Researcher: The target is aspartate 1-decarboxylase: MLMNMLRSLLKSKIHRATVTGGDVNYIGSITIDKKLMDLVDLWSGEEVLVVDNTNGERLVTYAIEGEENSGVIFMNGAAAHKIKKGDSITIIAFAQSETRIKSKVILVGKDNKFVNFLGE

The starting binder is a nanobody: EVQLVESGGGLVQPGGSLRLSCAASGYTSRDYTIGWYRQAPGKGREFVAAILGNDFTIYADSVKGRFTISRDNSKNTVYLQMNSLRAEDTAVYYCAAREISPNAKRYWGQGTQVTVSS

The predicted pose of the binder on its target:
């Protein structure tokens, strides 16, 4: 008997982004420069795991589009209590799949500019 | 309905200054990001600067140190102070508003022409 196994696989990753700001008074989400979202195939409203490399916090939220090529990474709502301006973060999305998928992983640098794809 | 009206464009010499205004209505400033974009002939529209409802500001690298975005909430108006203008700053400048939400709709003004020429 063959079982089809649905796996949660890495789809999208933005590595070492710098948080540019936050406001606890907005509805919970993370605002991400649209250029970075496009590079990793991340959609507005898509669920993301955010890992704070600076303080070890992690949380689940959803992405919304920020101004393209602005470098914005902005923590909206309760996430801003845990993840602060200047923190280094990694933003991760998964996909459900029965077969292997090709993830899109990028490294960002100064001012959250794209540096290169990773793991290709 | 969100409405945006730009003003303040004109002809200026290199090194000169202009101040653009974006008068906005139909929204609460807290819930929207207001930004400036520009489009030169034959090019795509590019980001210039933005201000969030909490007055957090963001600038394109090409304008950092020269342009300043600000807001007067009593007049519901966002300003772009442009100093040390260069020929490459010549473009139509558009004000835009985007709600901070996953289903965000972006609203555009009609644009105002900025020409930097000696």
């Amino acid at each position: 008997m063959l079982m089809n196994m649905l796996r949660s696989l890495l789809k999208s990753k933005i590595h070492r982004a710098t948080v540019t700001g936050g406001d606890v008074n907005y509805i919970g989400s993370i605002t991400i420069d649209k250029k970075l979202m496009d590079l990793v195939d991340l959609w507005s409203g898509e669920e993301v795991l955010v890992v704070d490399n600076t303080n070890g916090e992690r949380l689940v939220t959803y992405a919304i589009e920020g101004e393209e090529n602005s470098g914005v990474i902005f923590m909206n709502g309760a996430a801003a209590h845990k993840i602060k301006k200047g923190d280094s973060i990694t933003i991760i999305a998964f996909a459900q799949s029965e077969t292997r998928i090709k993830s899109k992983v990028i490294l960002v640098g100064k001012d959250n500019k794209f540096v290169n794809f990773l793991g290709e | 309905e969100v409405q945006l009206v730009e003003s303040g464009g004109g002809l200026v010499q290199p090194g000169g200054s202009l101040r653009l205004s974006c008068a906005a209505s139909g929204y609460t400033s807290r819930d929207y990001t207001i930004g400036w974009y520009r489009q030169a002939p034959g090019k795509g529209r590019e980001f210039v600067a933005a201000i969030l409802g909490n007055d957090f500001t963001i600038y394109a690298d090409s304008v950092k140190g020269r342009f300043t975005i600000s807001r007067d909430n009593s007049k519901n108006t966002v300003y772009l102070q442009m100093n040390s203008l260069r020929a490459e700053d010549t473009a139509v400048y558009y004000c835009a508003a985007r709600e901070i939400s996953p289903n965000a709709k972006r609203y555009w003004g009609q644009g105002t022409q900025v020409t930097v020429s000696s």

Numbering each chain sequentially, with no antibody scheme, how does the nanobody sit?

Modeller: All structures and effects here come from computation, with no experimental measurement. CDR1 and CDR2 meet target D23, N25 and Y26, while binder L52 and F56 rest against target F74. From CDR3, R98 and R106 form salt bridges with target E65 and E67 respectively, and P102 lies on target Y62 and I64. Framework residues Y37 and F47 also reach target E67. This design is the first baseline.

Researcher: The first trial is L52->M + S101->A. L52 leans on target F74, and S101 grazes target I64. What happens?

Modeller: The pair is predicted to be strongly advantageous and becomes the baseline. Both positions keep their partners, while binder N54 settles against target Y26 and the backbone hydrogen bond to target S44 passes from P102 to N103. Flexible methionine may fit the aromatic ring better, but neither replacement is tested alone.

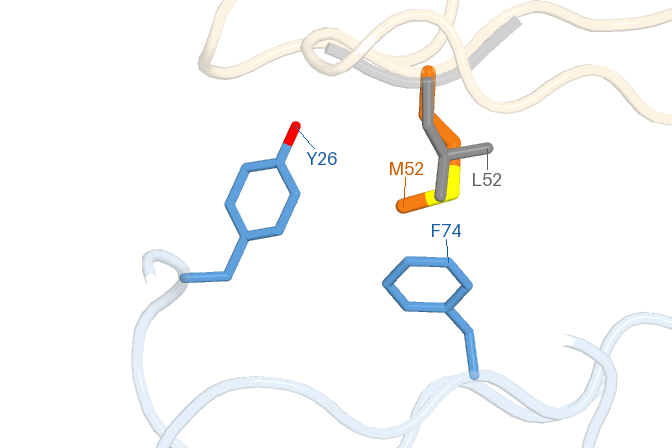
L52->M near target Y26 and F74, with the old side chain gray, the new one orange and target residues blue. In every panel, a dashed line is a polar contact in that particular model; the text goes by what most predictions agree on, which may be fewer bonds.

Researcher: What about F56->M + I58->R? F56 touches target T20 and F74, and I58 covers target S70 and V72.

Modeller: This is predicted to be severely damaging. No reliable binding arrangement emerges, so there are no new contacts to explain it.

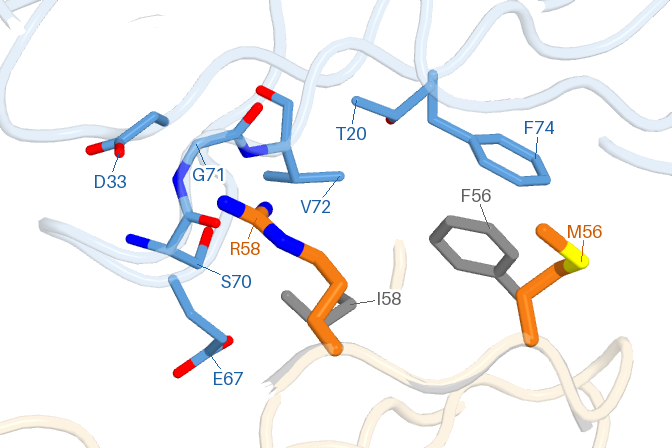
F56->M + I58->R among target T20, S70, V72 and F74.

Researcher: And T28->N + I58->R? T28 has no lasting contact, and I58 still sits on target S70 and V72.

Modeller: That is predicted to be very damaging too. The nanobody docks differently, and neither new residue holds the target. Losing isoleucine's nonpolar contact may contribute in this background.

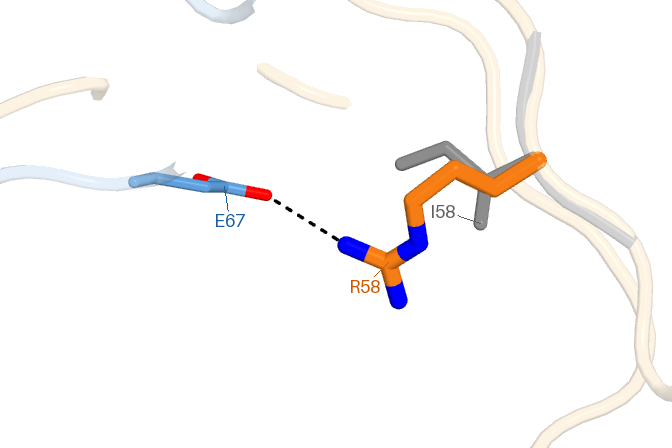
I58->R with target E67.

Researcher: Take R98->K + N103->W. R98 now bridges to target E65, E67 and E68, and N103's backbone bonds to target S44.

Modeller: The combination is predicted to be highly damaging. K98 reaches only target E65, and W103 merely brushes target S44. Lysine keeps the charge, but arginine's broad guanidinium group probably spans the acidic cluster better.

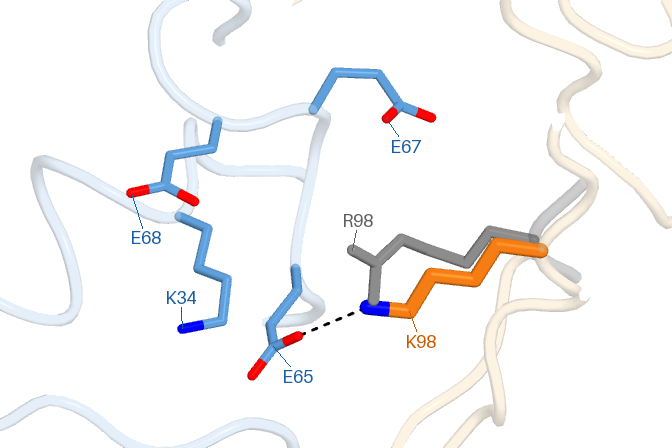
R98->K beside target E65, E67 and E68.

Researcher: How does F56->M + I58->R + E99->R fare? F56 touches target T20 and F74, I58 touches target S70 and V72, and E99 has no steady partner.

Modeller: It is predicted to be clearly advantageous, and all three replacements enter the baseline. M56 stays on target F74, R58 hydrogen-bonds to the backbone of target S70, and binder N54 gains target F74 while losing its bond to target D23. Only E99->R separates this from the second trial, so it makes the difference here. R99 has no stable contact, but reversing its charge may suit the acidic target surface.

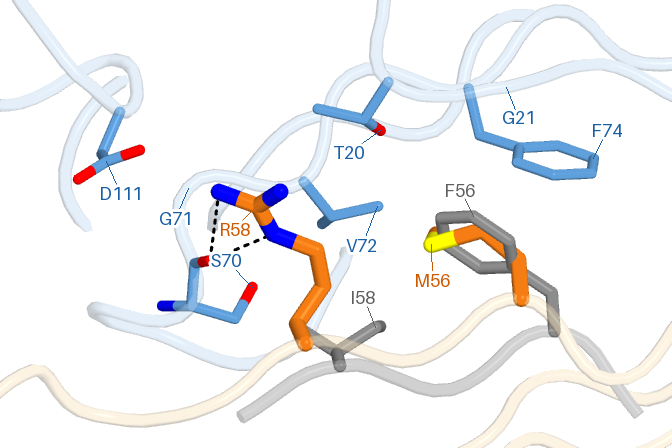
F56->M + I58->R near target T20, S70, V72 and F74.

Researcher: Next is N54->L + I100->S. Both old residues lie against target Y26, and N54 also bonds to it through its backbone and touches target F74.

Modeller: The result is predicted to be strongly damaging. The binder shifts, L54 loses its contacts, and S100 scarcely reaches target Y26. Weakening both supports for that ring is a plausible cause.

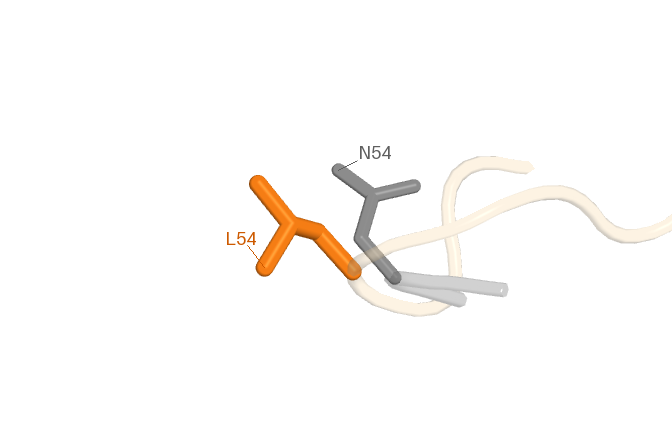
N54->L, with no target residue near enough to draw.

Researcher: What of N54->K + R98->Y? N54 holds target Y26 and F74, and R98 the glutamate cluster.

Modeller: Together they are predicted to be badly damaging. The binding mode changes, with neither new residue engaged. Tyrosine cannot form arginine's salt bridges, though lysine may share the blame.

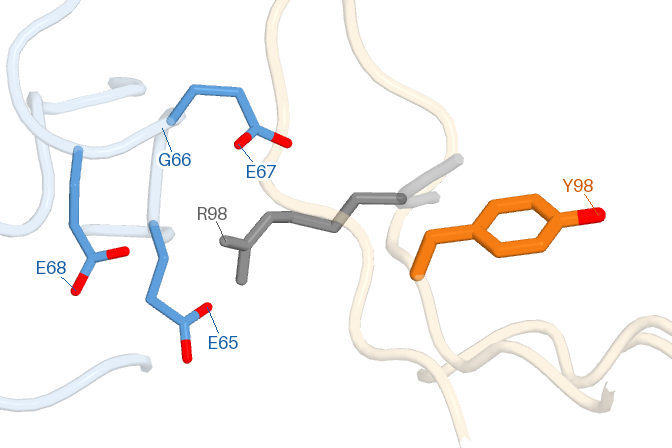
R98->Y by target E65, E67 and E68.

Researcher: Consider G53->V + R58->M + I100->F. G53 skims target Y26, R58 bonds to target S70, and I100 rests on target Y26.

Modeller: This set is predicted to be severely damaging, with no trustworthy complex. Added bulk might crowd target Y26, and methionine cannot supply arginine's hydrogen bond, but the cause is unresolved.

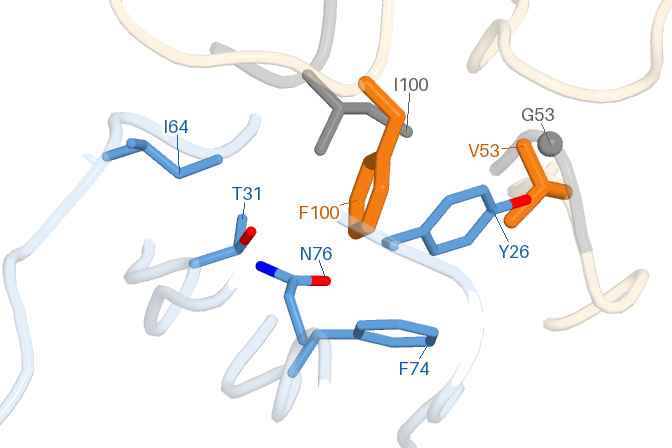
G53->V + I100->F around target Y26, I64 and F74.

Researcher: And I100->V + N103->T, where I100 touches target Y26 and N103's backbone bonds to target S44?

Modeller: Though modest chemically, these are predicted to be very damaging. The placement becomes uncertain, leaving no contacts to show why.

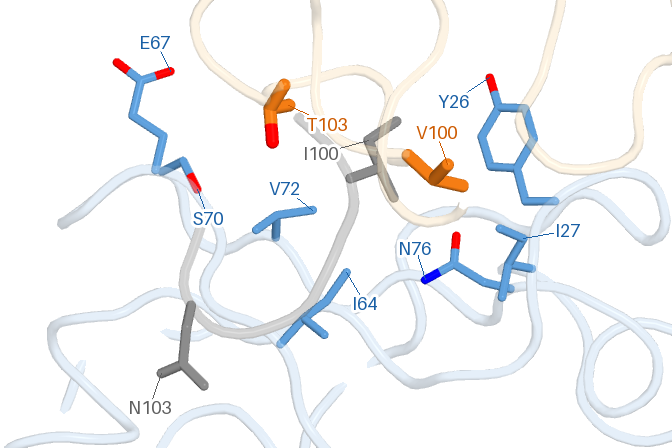
I100->V + N103->T near target Y26 and I64.

Researcher: What does N54->R + M56->Y + N103->G do? N54 meets target Y26 and F74, M56 meets target F74, and N103 bonds to target S44.

Modeller: It is predicted to be highly damaging. Y56 adds a hydrogen bond to target T20 and G103 keeps the backbone bond, but R54 disengages and binder R98 loses target E68. Those losses seem to outweigh the gain.

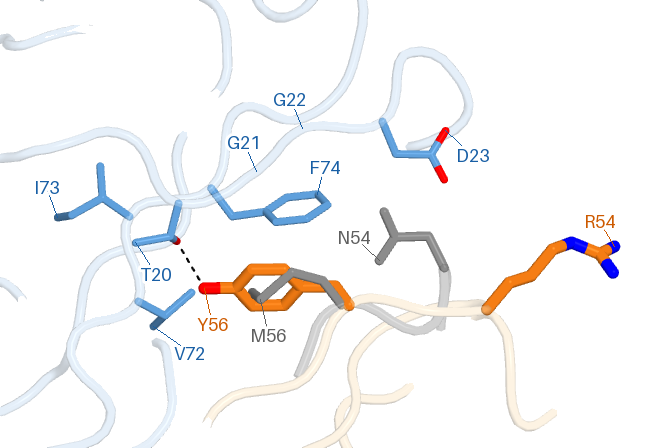
N54->R + M56->Y near target T20, D23, V72 and F74.

Researcher: Now T33->Y + M52->L. Binder T33 lies against target E67, and M52 against target F74.

Modeller: The pair is predicted to be strongly damaging, and no dependable arrangement is found. Leucine was accommodated in the starting design, so suspicion falls on the bulky tyrosine, without proof.

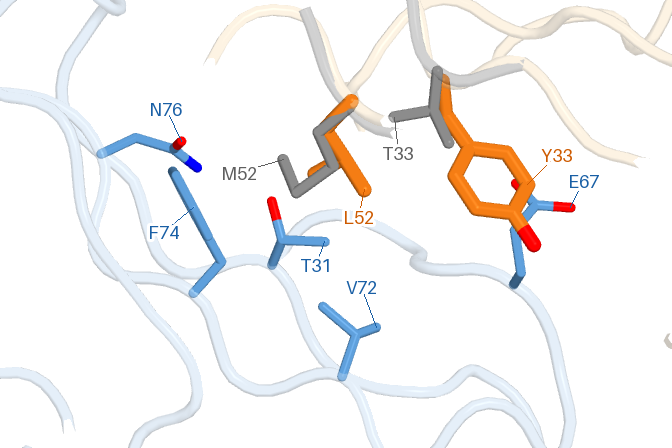
T33->Y + M52->L by target E67 and F74.

Researcher: How about R30->L + T33->N + G53->E? R30's backbone bonds to target Y26, T33 touches target E67, and G53 grazes target Y26.

Modeller: These are predicted to be severely damaging, with the docking left unresolved. Removing a positive charge and adding a negative one may be unfavorable against this acidic face.

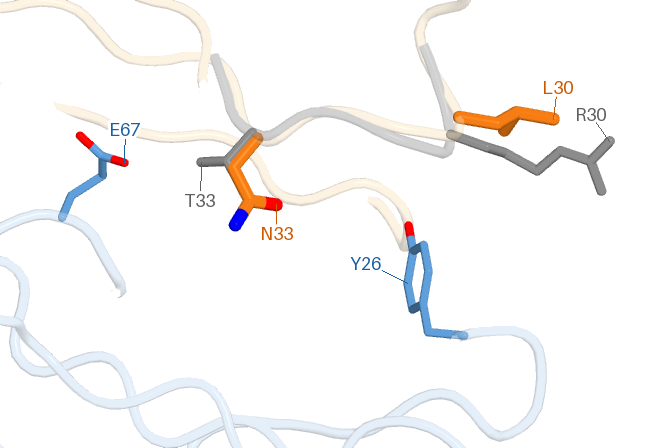
R30->L + T33->N with target Y26 and E67.

Researcher: And R58->N + R98->K? R58 bonds to target S70, and R98 pairs with target E65, E67 and E68.

Modeller: This is predicted to be very damaging. N58 touches target S70 and V72 without the hydrogen bond, K98 again keeps only target E65, and binder R106 loses target E68. The repeated pattern suggests that charge alone is insufficient at 98.

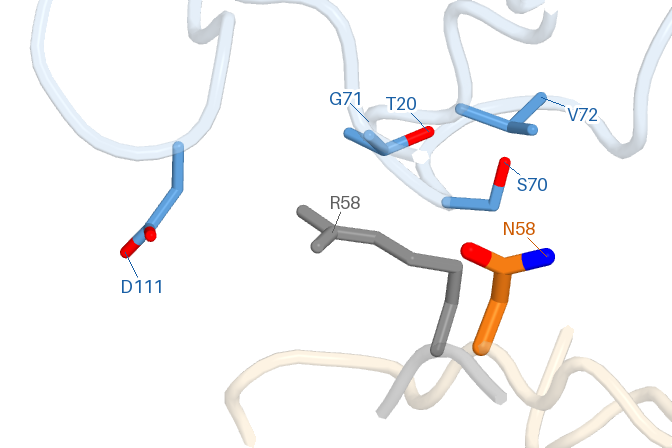
R58->N beside target S70 and V72.

Researcher: Take R98->E + I100->H + N103->Y. The old residues hold the target's glutamates, Y26 and S44 respectively.

Modeller: The trio is predicted to be badly damaging. In an altered orientation, H100 retains target Y26 and Y103 reaches target E67, V72 and F74. E98 finds no partner, probably because the acidic cluster repels it.

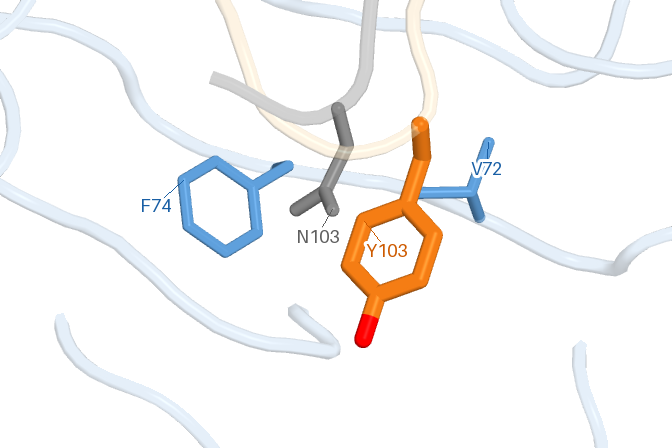
N103->Y with target V72 and F74.

Researcher: What about G53->M + R98->W? G53 is just within reach of target Y26, and R98 bridges the glutamates.

Modeller: That is predicted to be highly damaging, yielding no credible complex. Tryptophan cannot make the salt bridges, and position 53 may have little room for a side chain.

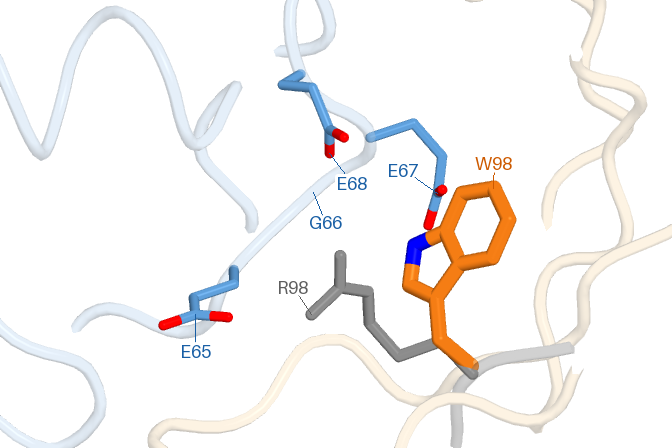
R98->W by target E65, E67 and E68.

Researcher: Then R98->S + I100->W + R106->P? Both arginines pair with target E67 and E68, R98 also with target E65, and I100 touches target Y26.

Modeller: They are predicted to be severely damaging, and the binder has no settled position. Stripping positive charge from the acidic patch is a likely reason, and proline may also distort the loop.

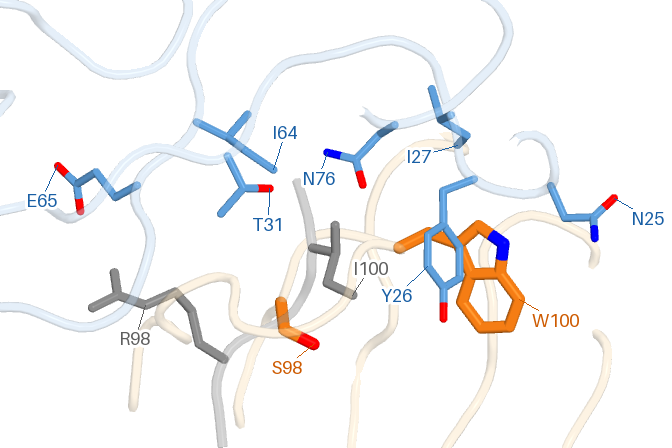
R98->S + I100->W near target Y26, I64 and E65.

Researcher: How does M52->E + P102->F go? M52 rests on target F74, and P102 on target Y62 and I64.

Modeller: It is predicted to be strongly damaging. E52 still touches target F74, F102 moves to target S44 and G45, and binder Y37 loses its hydrogen bond to target E67. A carboxylate probably suits the nonpolar ring poorly, and proline's niche is vacated.

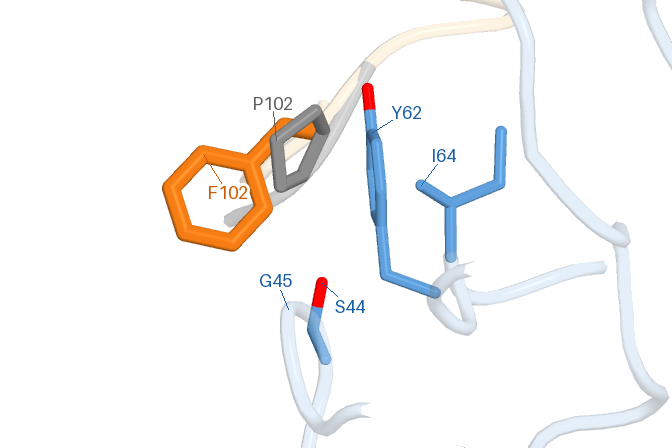
P102->F among target S44, G45, Y62 and I64.

Researcher: And M52->I + R58->I, with M52 on target F74 and R58 bonded to target S70?

Modeller: This is predicted to be very damaging. Both isoleucines reach target V72 and keep the old partners, but the hydrogen bond to target S70 disappears, and binder N54 leaves target F74. Extra nonpolar contact apparently fails to compensate.

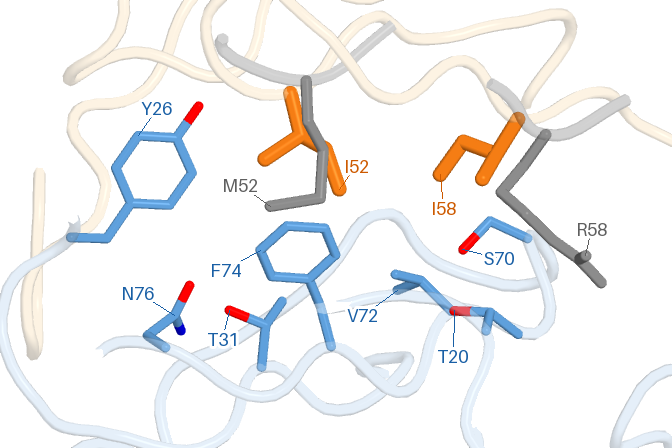
M52->I + R58->I near target S70, V72 and F74.

Researcher: What about T28->N + D55->G? Neither old residue has a steady contact.

Modeller: The pair is predicted to be clearly advantageous and becomes the baseline. Neither new residue engages the target, but binder M56 gains target T20 and R98 lies closer against target E65. Glycine may ease the CDR2 turn while removing a negative charge, though its share is not isolated.

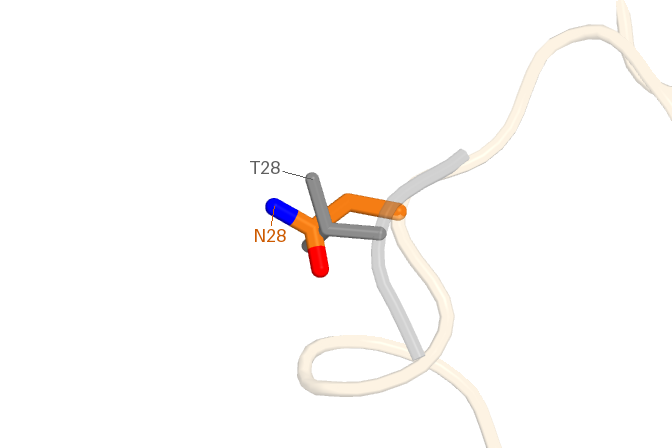
T28->N, with no target residue within drawing range.

Researcher: Which design is best overall?

Modeller: That one, which is predicted to be strongly advantageous over the start and has a confidently modelled interface. It carries T28->N + L52->M + D55->G + F56->M + I58->R + E99->R + S101->A.

Its sequence is: EVQLVESGGGLVQPGGSLRLSCAASGYNSRDYTIGWYRQAPGKGREFVAAIMGNGMTRYADSVKGRFTISRDNSKNTVYLQMNSLRAEDTAVYYCAARRIAPNAKRYWGQGTQVTVSS

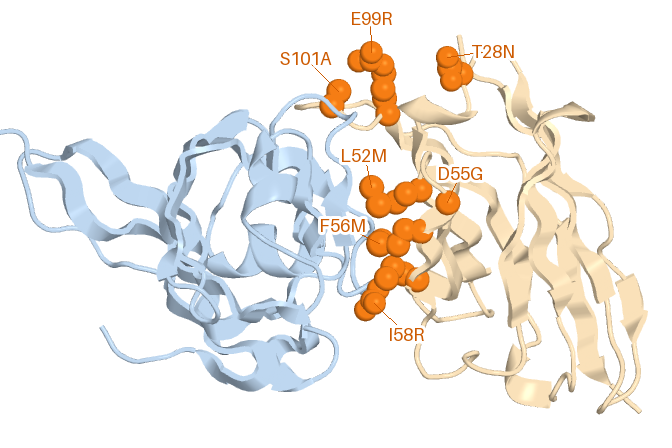
The final complex, with the target pale blue, the binder pale orange and side chains that differ from the start as orange spheres.

Researcher: What does this target want from a binder?

Modeller: The predictions favor arginines at binder 98 and 106 facing the target's E65, E67 and E68 cluster, supported by T33, Y37 and F47. They favor flexible, nonpolar methionines at 52 and 56 against target F74, with R30, N54 and I100 around target Y26. Compact P102 suits target Y62 and I64, and the backbone at 103 bonds to target S44. Arginine at 58 bonds to target S70, but is favored only in designs that also carry R99.

The predictions argue against replacing R98, even with lysine, adding acidic residues at the interface, enlarging G53, or exchanging N54 or I100. Since replacements always come in groups, these are patterns across trials and remain uncertain for any single position.